The target is a 3'-phosphoadenosine 5'-phosphosulfate (PAPS) 3'-phosphatase from Pseudomonadaceae, an enzyme that removes a phosphate from a nucleotide of sulfur metabolism.

Target sequence: MVSMPTNGRFYVGGAGLGAWRCDEGGTPVAIQVRDVPGPGEAFTVVASRRHSSPEQERLLAGLSASLGELQLANIGSSLKFCLLAEGAADCYPRLAPTSQWDTAAAQGVLEGAGGEVLDLRGDAFCYPARESLLNEFFLALPAKAAWRSRLLELARG

The binder is an 88-residue miniprotein, starting from this sequence: GEDDRFDRRLDRIAERYKDSTDPEKRESYESIKKYRKLSPSRQKQVRALFRPIYEKAAERGKDKDKKARVLALFFVEEDGSDIFFFFV

Backbone model:
């Protein structure tokens, strides 16, 4: 039986320090957000398949109206921030309660890759000290995205 | 060596944080525990990537207005991921 070959992948990064991915047995590879989808690629939004809300659905509809047809990446776990950090997706809005905790560590990788995580006011998202479900809402995106202001408008409502 | 010193520093941080209620310290503690459960060869791989970045983050943290987070994610097939991060 073949052992589990995908285990051992590591991500590391921090704001101002860069970001890297390293596969088991491989050499570290620098990673970076993508500011726009590549040729022939749809704008890709990371979304939890189990958690949605009227706010999330309204945001997605508005993004589609502004940017065209969206592709949804329905992926679990901490991989969400890492997909953005690798340039495999374009944004990750979380406007719904979730039982899964996103970590300050994954935010550091995304920030090192040129992304940011914002609260709904457009300020940097702060991990500890969250006291309510509304304090858990955030938007993860490339820091230099041309559509940043539009995303914030849609998230506010 | 440097590997032993780095690991001992992590063990000291874990001991200091083991009963903390601070969410960031809890996460650091749990991440160090996950690191220490990896095989020796995987720990060596993680250290090789982390140490230079952690040292840069520590040097940058002496700059009074800056902080950095350093983390590694490990993905086990369908079981999810392990996350390691350290505050400077």
């Amino acid at each position: 039986m073949v052992s589990m070959p995908t285990n051992g992948r590591f991500y590391v990064g921090g704001a101002g320090l860069g970001a890297w991915r390293c596969d088991e047995g491989g050499t570290p590879v620098a990673i970076q957000v993508r500011d726009v989808p590549g040729p022939g690629e749809a704008f890709t939004v990371v979304a939890s398949r189990r958690h949605s809300s009227p706010e999330q659905e309204r945001l997605l509809a508005g993004l589609s109206a502004s940017l065209g047809e969206l592709q949804l990446a329905n992926i679990g776990s901490s991989l969400k921030f890492c997909l953005l950090a690798e340039g495999a997706a374009d944004c990750y809005p979380r406007l719904a309660p979730t039982s899964q905790w996103d970590t300050a560590a994954a935010q550091g990788v995304l920030e090192g890759a040129g992304g940011e995580v914002l609260d709904l006011r457009g300020d940097a998202f702060c991990y500890p000290a969250r006291e309510s479900l509304l304090n858990e809402f955030f938007l993860a995106l490339p820091a230099k995205a041309a559509w940043r202001s539009r995303l914030l408008e849609l998230a506010r409502g | 060596g440097e590997d032993d010193r780095f690991d001992r520093r992590l063990d000291r941080i874990a001991e200091r944080y083991k009963d903390s209620t601070d969410p960031e310290k809890r996460e650091s503690y749990e991440s160090i525990k996950k690191y220490r459960k990896l095989s020796p060869s995987r720990q060596k791989q993680v250290r090789a990537l982390f140490r230079p970045i952690y040292e840069k983050a520590a040097e940058r943290g002496k700059d009074k207005d800056k902080k950095a987070r350093v983390l590694a994610l490990f993905f086990v097939e369908e079981d999810g991921s392990d996350i390691f991060f350290f505050f400077v």

The site centres on the target's strands at Arg9 to Gly14 and Leu17 to Cys22, with neighbouring loops and the helices carrying Ser78 and Ala105. The starting binder meets it with its third helix and two strands. Every structure and outcome described here comes from computational prediction, and none from measurement. Each trial mutates the best design so far, called the template, and is compared with it.

## Trial 1: Leu73 to Ile

Changing Leu73 to Ile, in the binder's first strand, weakens predicted binding. Leu73 lies against the target's Tyr11 and shares a backbone hydrogen bond with it, whereas the mutant has no reliable pose. Ile branches closer to the backbone and may fit this pairing less well. The starting design remains the template.

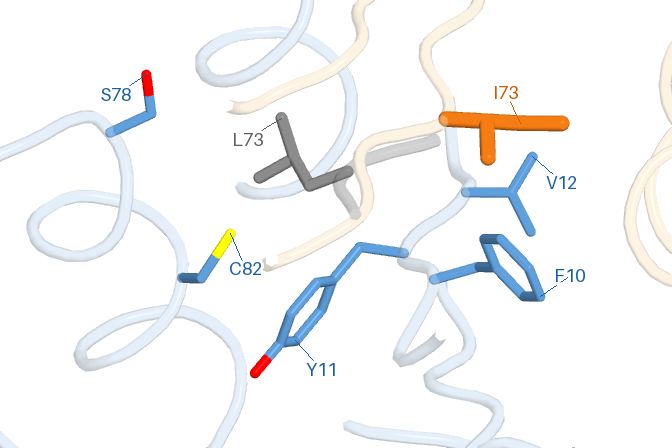
Leu73 to Ile, overlaid on the template's pose near target Phe10, Tyr11 and Val12, with the old side chain gray, the new one orange and target residues blue. Dashes in these pictures mark polar contacts in a single prediction; the discussion ignores those that don't recur across predictions.

## Trial 2: Gln45 to Gly

With Gln45 mutated to Gly in the third helix, the design ranks lower. Gln45 rests on the target's Phe10 and hydrogen-bonds to the backbone of its Asp23. The Gly variant cannot be placed with confidence, plausibly because Gly offers no side chain for packing and tends to loosen helices. Gln stays.

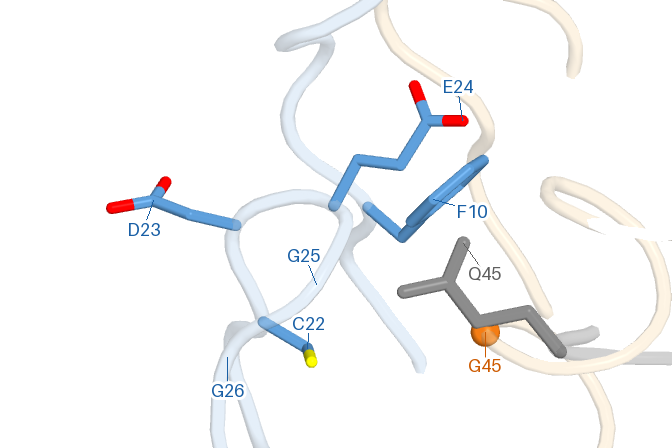
Gln45 to Gly beside target Phe10, Cys22, Asp23 and Glu24.

## Trial 3: Glu77 to Asn

Replacing Glu77 with Asn in the first strand leaves the ranking about level. Glu77 only grazes the target's loop from Met4 to Asn7, and the new Asn just brushes Asn7. Elsewhere, binder Ile53 gains contact with target Leu17, and binder Glu78 with target Asn7. Position 77 seems too peripheral for this polar swap to matter, and the template is unchanged.

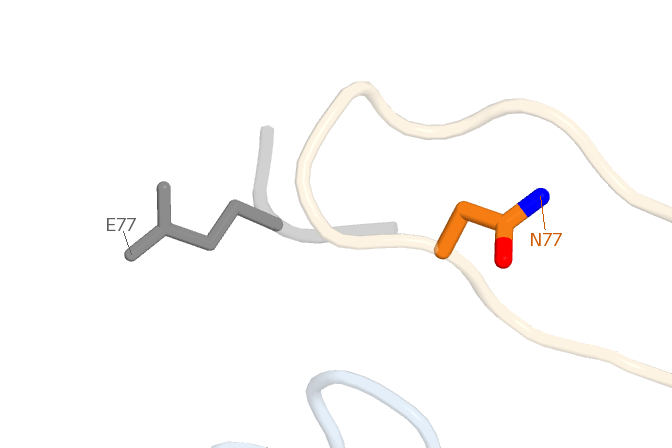
Glu77 to Asn, with the old binder overlaid on the new pose and no target residue near enough to draw.

## Trial 4: Leu71 to Arg, Ala72 to Leu, Phe85 to Ile

Three strand mutations, Leu71 to Arg, Ala72 to Leu and Phe85 to Ile, together give weaker predicted binding. In the template, Leu71 and Phe85 both cover the target's Ala105, Leu71 also meets its Gly108, and Ala72 skims its Tyr11 and Val12. No dependable pose emerges for the variant. A charged Arg on this nonpolar patch is one suspect, but the effects cannot be separated. None is kept.

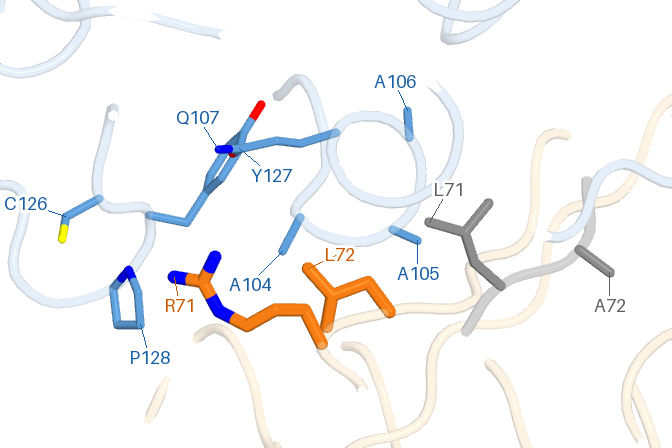
Leu71 to Arg and Ala72 to Leu, overlaid on the template's pose near target Ala104, Ala105, Ala106 and Gln107.

## Trial 5: Gln45 to Val

Mutating Gln45 to Val makes the design rank higher. The hydrogen bond to the target's Asp23 disappears, but Val keeps the contact with Phe10 and adds Cys22 and Glu24. The pose shifts: binder Ser41 now hydrogen-bonds to target Glu24, binder Arg42 forms a salt bridge with it, and binder Ala48 settles on target Pro28.

A compact nonpolar side chain probably lets the helix sit closer while still supplying the packing that Gly could not. Val45 enters the template.

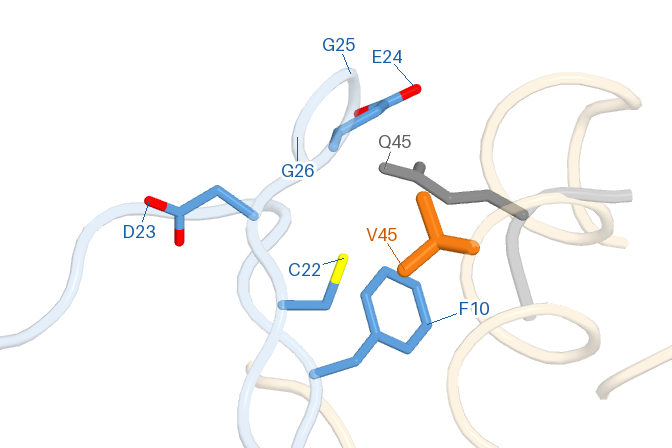
Gln45 to Val among target Phe10, Cys22, Asp23 and Glu24.

## Trial 6: Ala72 to Tyr

Predicted binding strengthens when Ala72, in the first strand, becomes Tyr. In the shifted template, Ala72 makes a backbone hydrogen bond with the target's Gly13 and touches its Ala105. Tyr72 only skims the target's Gly13 and Gly14, so the contacts do not explain the gain. Tyr72 is carried forward.

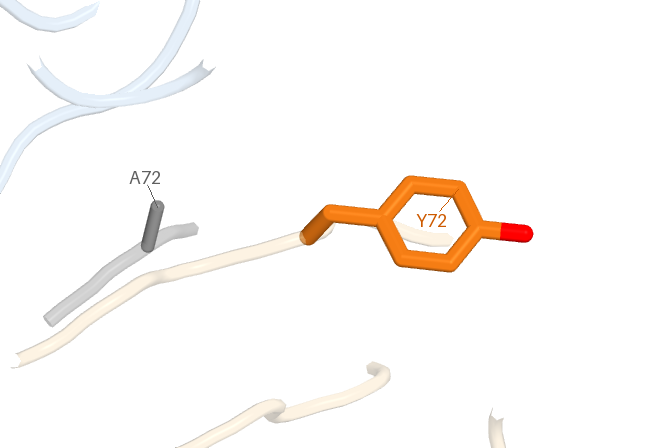
Ala72 to Tyr, with the old binder overlaid on the new pose and no target residue close enough to show.

## Trial 7: Glu78 to Tyr

Turning Glu78 into Tyr, in the loop between the binder's strands, drops the design far down the ranking. Glu78 has only a glancing contact with the target's Asn7, yet the mutant lacks a trustworthy pose. That contact hardly accounts for the loss; the ring may crowd the loop or disturb its turn. Glu78 is retained.

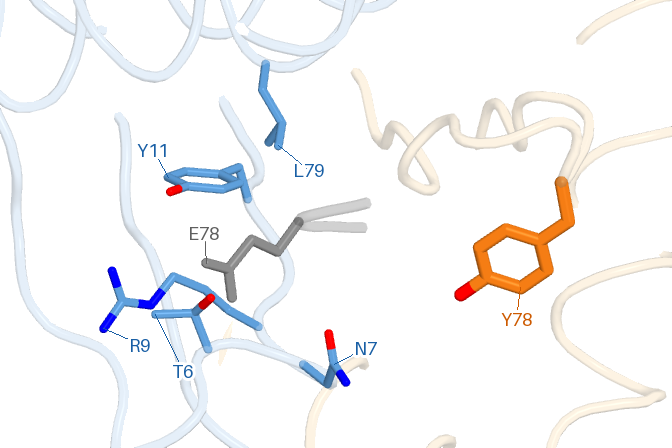
Glu78 to Tyr, overlaid on the template's pose near target Thr6, Asn7, Arg9, Tyr11 and Leu79.

## Trial 8: Leu38 to Arg, Arg60 to Ser, Phe75 to Ile

Combining Leu38 to Arg, Arg60 to Ser and Phe75 to Ile makes predicted binding much weaker. Leu38, in a loop, covers the target's Phe10, and Arg60, in the third helix, lies on its Gly16 and Leu17. Neither replacement holds a steady contact. In the first strand, Ile75 packs against target Phe10 and Val12, where Phe75 only brushed Phe10 and Tyr11.

The pose moves. Binder Phe74 pairs with the backbone of target Gly13, and binder Val76 and Asp82 reach target Ala105. Meanwhile binder Val45, Ala48 and Leu49 lose target Glu24, Pro28 and Phe10, respectively. The new strand contacts apparently cannot repay the loosened helix, though no single mutation can be blamed. All three are discarded.

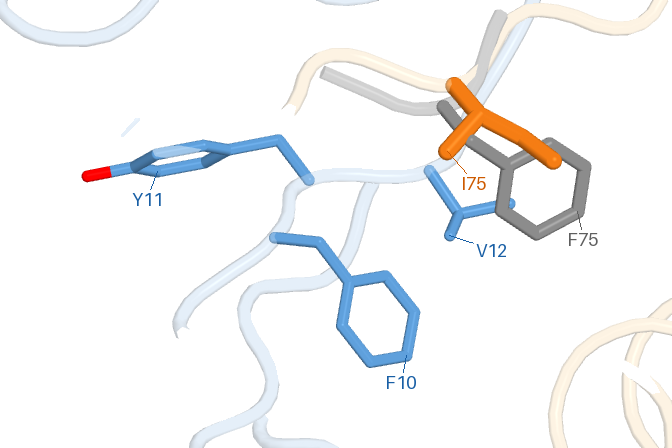
Phe75 to Ile beside target Phe10, Tyr11 and Val12.

## Trial 9: Ser41 to Val, Arg42 to Met, Lys56 to Arg

With Ser41 to Val, Arg42 to Met and Lys56 to Arg, all in the third helix, the design ranks far lower. Ser41 and Arg42 had both bonded to the target's Glu24, with Arg42 also on its Phe10 and Lys56 on its Leu17. The variant finds no convincing pose. Val and Met cannot replace those polar bonds, a likely cost, although Arg56 may also contribute. The template stands.

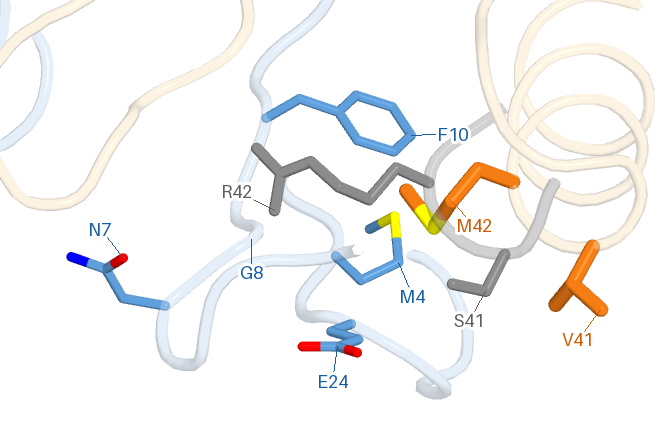
Arg42 to Met and Ser41 to Val near target Asn7, Gly8, Phe10 and Glu24.

## Trial 10: Leu49 to Phe

Substituting Phe for Leu49 weakens predicted binding sharply. From the third helix, Leu49 nestles among the target's Phe10, Tyr11, Val12, Trp20, Arg21, Cys22 and Pro28. With Phe, the binder's placement becomes uncertain. So enclosed a position probably has no room for a larger, rigid ring, however hydrophobic. Leu49 remains.

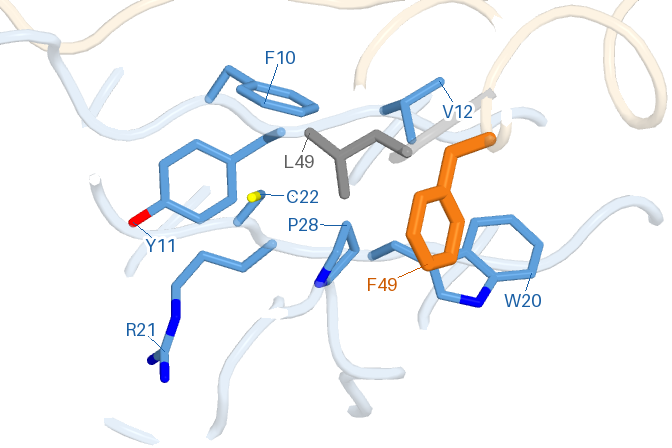
Leu49 to Phe among target Phe10, Val12, Trp20, Cys22 and Pro28.

## Trial 11: Ala48 to Gly

The mutation Ala48 to Gly, also in the third helix, ranks far below the template. Ala48 rests its methyl group on the target's Pro28, and the Gly variant yields no reliable pose. Removing that methyl may cost both a snug contact and helix stability. Ala48 is kept.

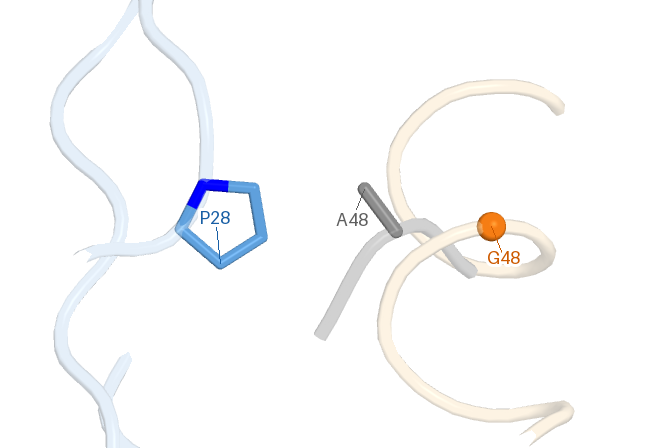
Ala48 to Gly opposite target Pro28.

## Trial 12: Lys56 to Leu

When Lys56 becomes Leu, predicted binding is much weaker. The helical Lys56 packs against the target's Leu17, while Leu56 makes only faint contact with Leu17 and Trp20. Lys has a long carbon chain that can lie along a nonpolar surface with its charge in water, and the shorter, branched Leu may lack that reach. The template keeps Lys56.

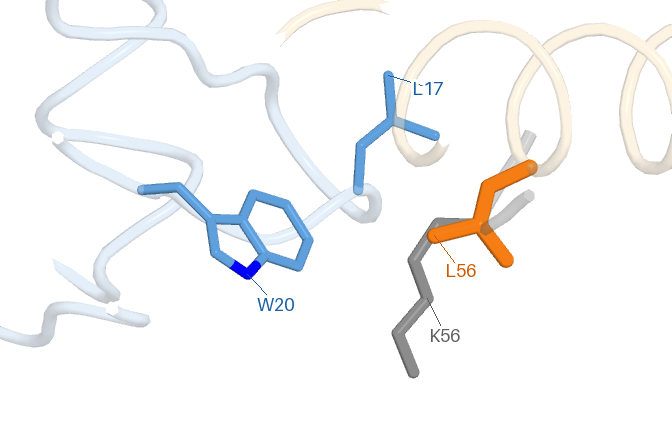
Lys56 to Leu near target Leu17 and Trp20.

## Trial 13: Phe74 to Ile

Exchanging Phe74 for Ile in the first strand lifts the design in the ranking. Phe74 sat on the target's Ala105. Ile74 packs against its Ala106 and Val109 and forms a backbone hydrogen bond with its Tyr11, while binder Leu71 gains target Val12 and Gly13.

Ile favors strands and is smaller than Phe, which may let the two backbones pair closely. The same residue fared worse at position 73, so strand preference alone is not enough. Ile74 joins the template.

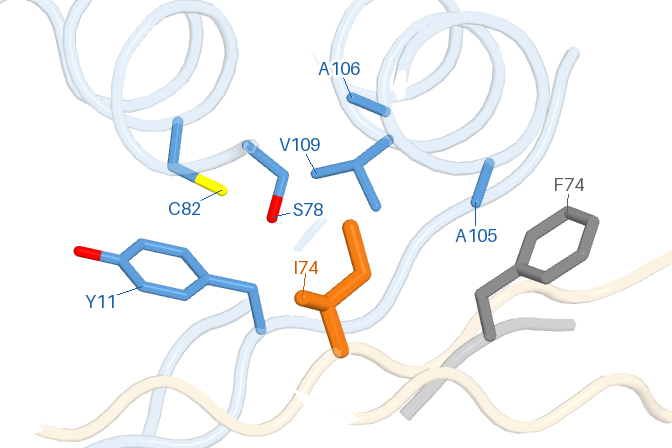
Phe74 to Ile, with the old binder overlaid on the new pose, near target Tyr11, Ala105, Ala106 and Val109.

## Trial 14: Leu71 to Phe

Mutating Leu71 to Phe, in the same strand, gives stronger predicted binding. Leu71 touched the target's Val12 and Gly13; Phe71 keeps Val12 and extends to Leu17. Binder Ile53 also picks up target Gly13. Unlike at position 49, there seems to be space for a ring, which can bridge these nonpolar side chains. Phe71 is adopted.

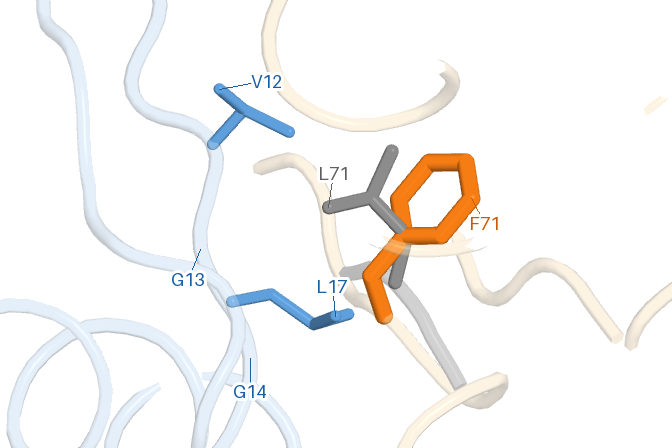
Leu71 to Phe beside target Val12, Gly13, Gly14 and Leu17.

## Trial 15: Arg42 to Lys, Val76 to Ile, Val88 to Leu

The design carrying Arg42 to Lys, Val76 to Ile and Val88 to Leu ranks higher. Lys42 preserves the packing on the target's Phe10 and the salt bridge with its Glu24. In the first strand, Ile76 keeps Val's backbone bond to target Arg9 and its contacts with Tyr11 and Leu79, and adds Met4 and Cys82. The binder's terminal residue 88 has no lasting target contact in either form.

Binder Phe75 gains target Asn7, while binder Ile53, Ile74 and Asp82 lose their links to target Gly13, Ser78 and Ser77, respectively. Fuller packing by Ile76 is a plausible explanation, but it is not tested alone. All three mutations pass into the template.

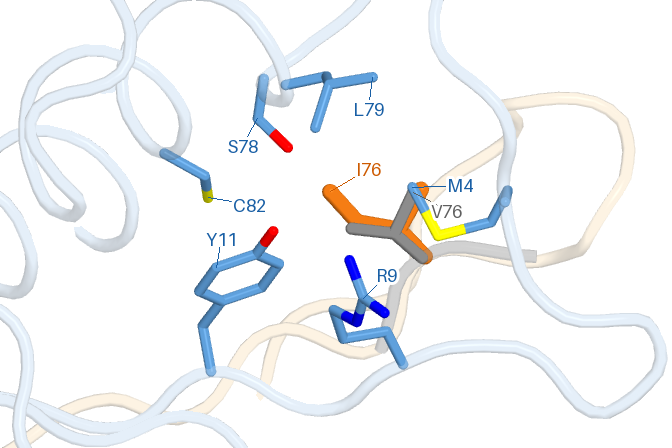
Val76 to Ile among target Met4, Arg9, Tyr11, Leu79 and Cys82.

## Trial 16: Val45 to Leu

Changing Val45 to Leu leaves predicted binding far weaker. Leu still meets the target's Phe10 and Glu24 but loses its Cys22. Binder Leu38, Ala48 and Leu49 also part from target Phe10, Pro28 and Arg21, respectively. The longer side chain probably props the helix away. Taken with Gln and Gly, this suggests that position 45 needs a side chain, but a short one. Val45 stays.

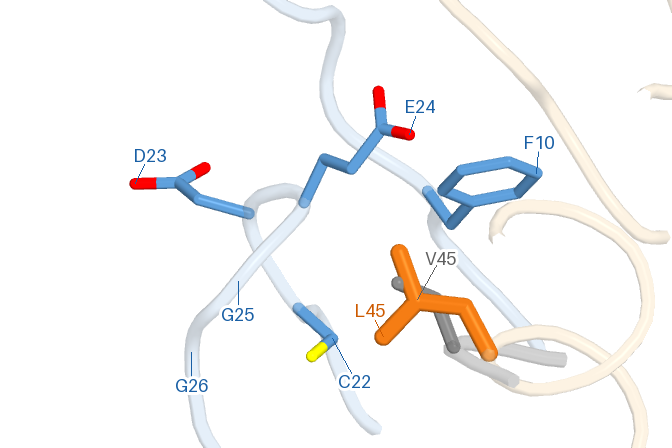
Val45 to Leu among target Phe10, Cys22, Asp23 and Glu24.

## What this target wants

The best design overall comes from trial 15. It ranks far above the start, has a confidently predicted interface, and carries the new residues Lys42, Val45, Phe71, Tyr72, Ile74, Ile76 and Leu88.

Final sequence: GEDDRFDRRLDRIAERYKDSTDPEKRESYESIKKYRKLSPSKQKVVRALFRPIYEKAAERGKDKDKKARVFYLIFIEEDGSDIFFFFL

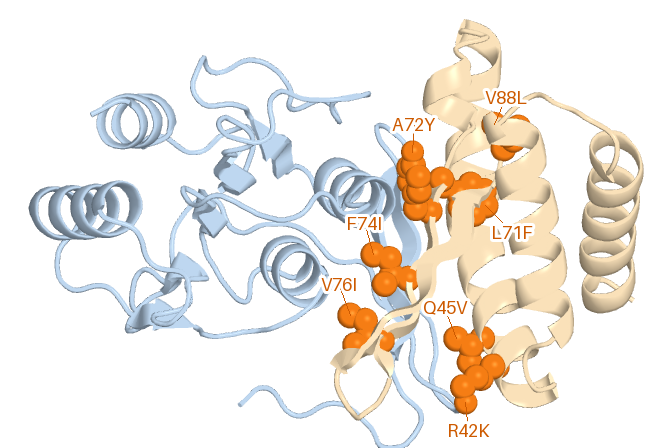
The final complex, with the target pale blue, the binder pale orange and side chains that differ from the start as orange spheres.

Along the binder's third helix, the predictions favor closely sized nonpolar residues: Val45 against the target's Phe10 and Cys22, Ala48 on its Pro28, and Leu49 among its Phe10, Val12 and Trp20. At one end, they favor a hydrogen-bond donor at 41 and a positive charge at 42, facing target Glu24. At the other, they favor the long Lys56 across target Leu17, with Arg60 nearby at target Gly16.

The binder's first strand pairs its backbone with the target's, through Tyr72 to Gly13, Ile74 to Tyr11 and Ile76 to Arg9. Here the predictions favor aromatic rings at 71, over target Val12 and Leu17, and at 72, which in the final model covers target Ala104, Ala105 and Gly108. Branched nonpolar side chains suit 74, against target Ala106 and Val109, and probably 76, near target Leu79 and Cys82.

The predictions argue against Gly at binder positions 45 and 48, extra bulk at 45 and 49, Leu at 56, Ile at 73 and Tyr at 78. Stripping the target's Glu24 of its polar partners also looks risky. Added hydrophobicity appears to help only where the side chain's shape fits the space.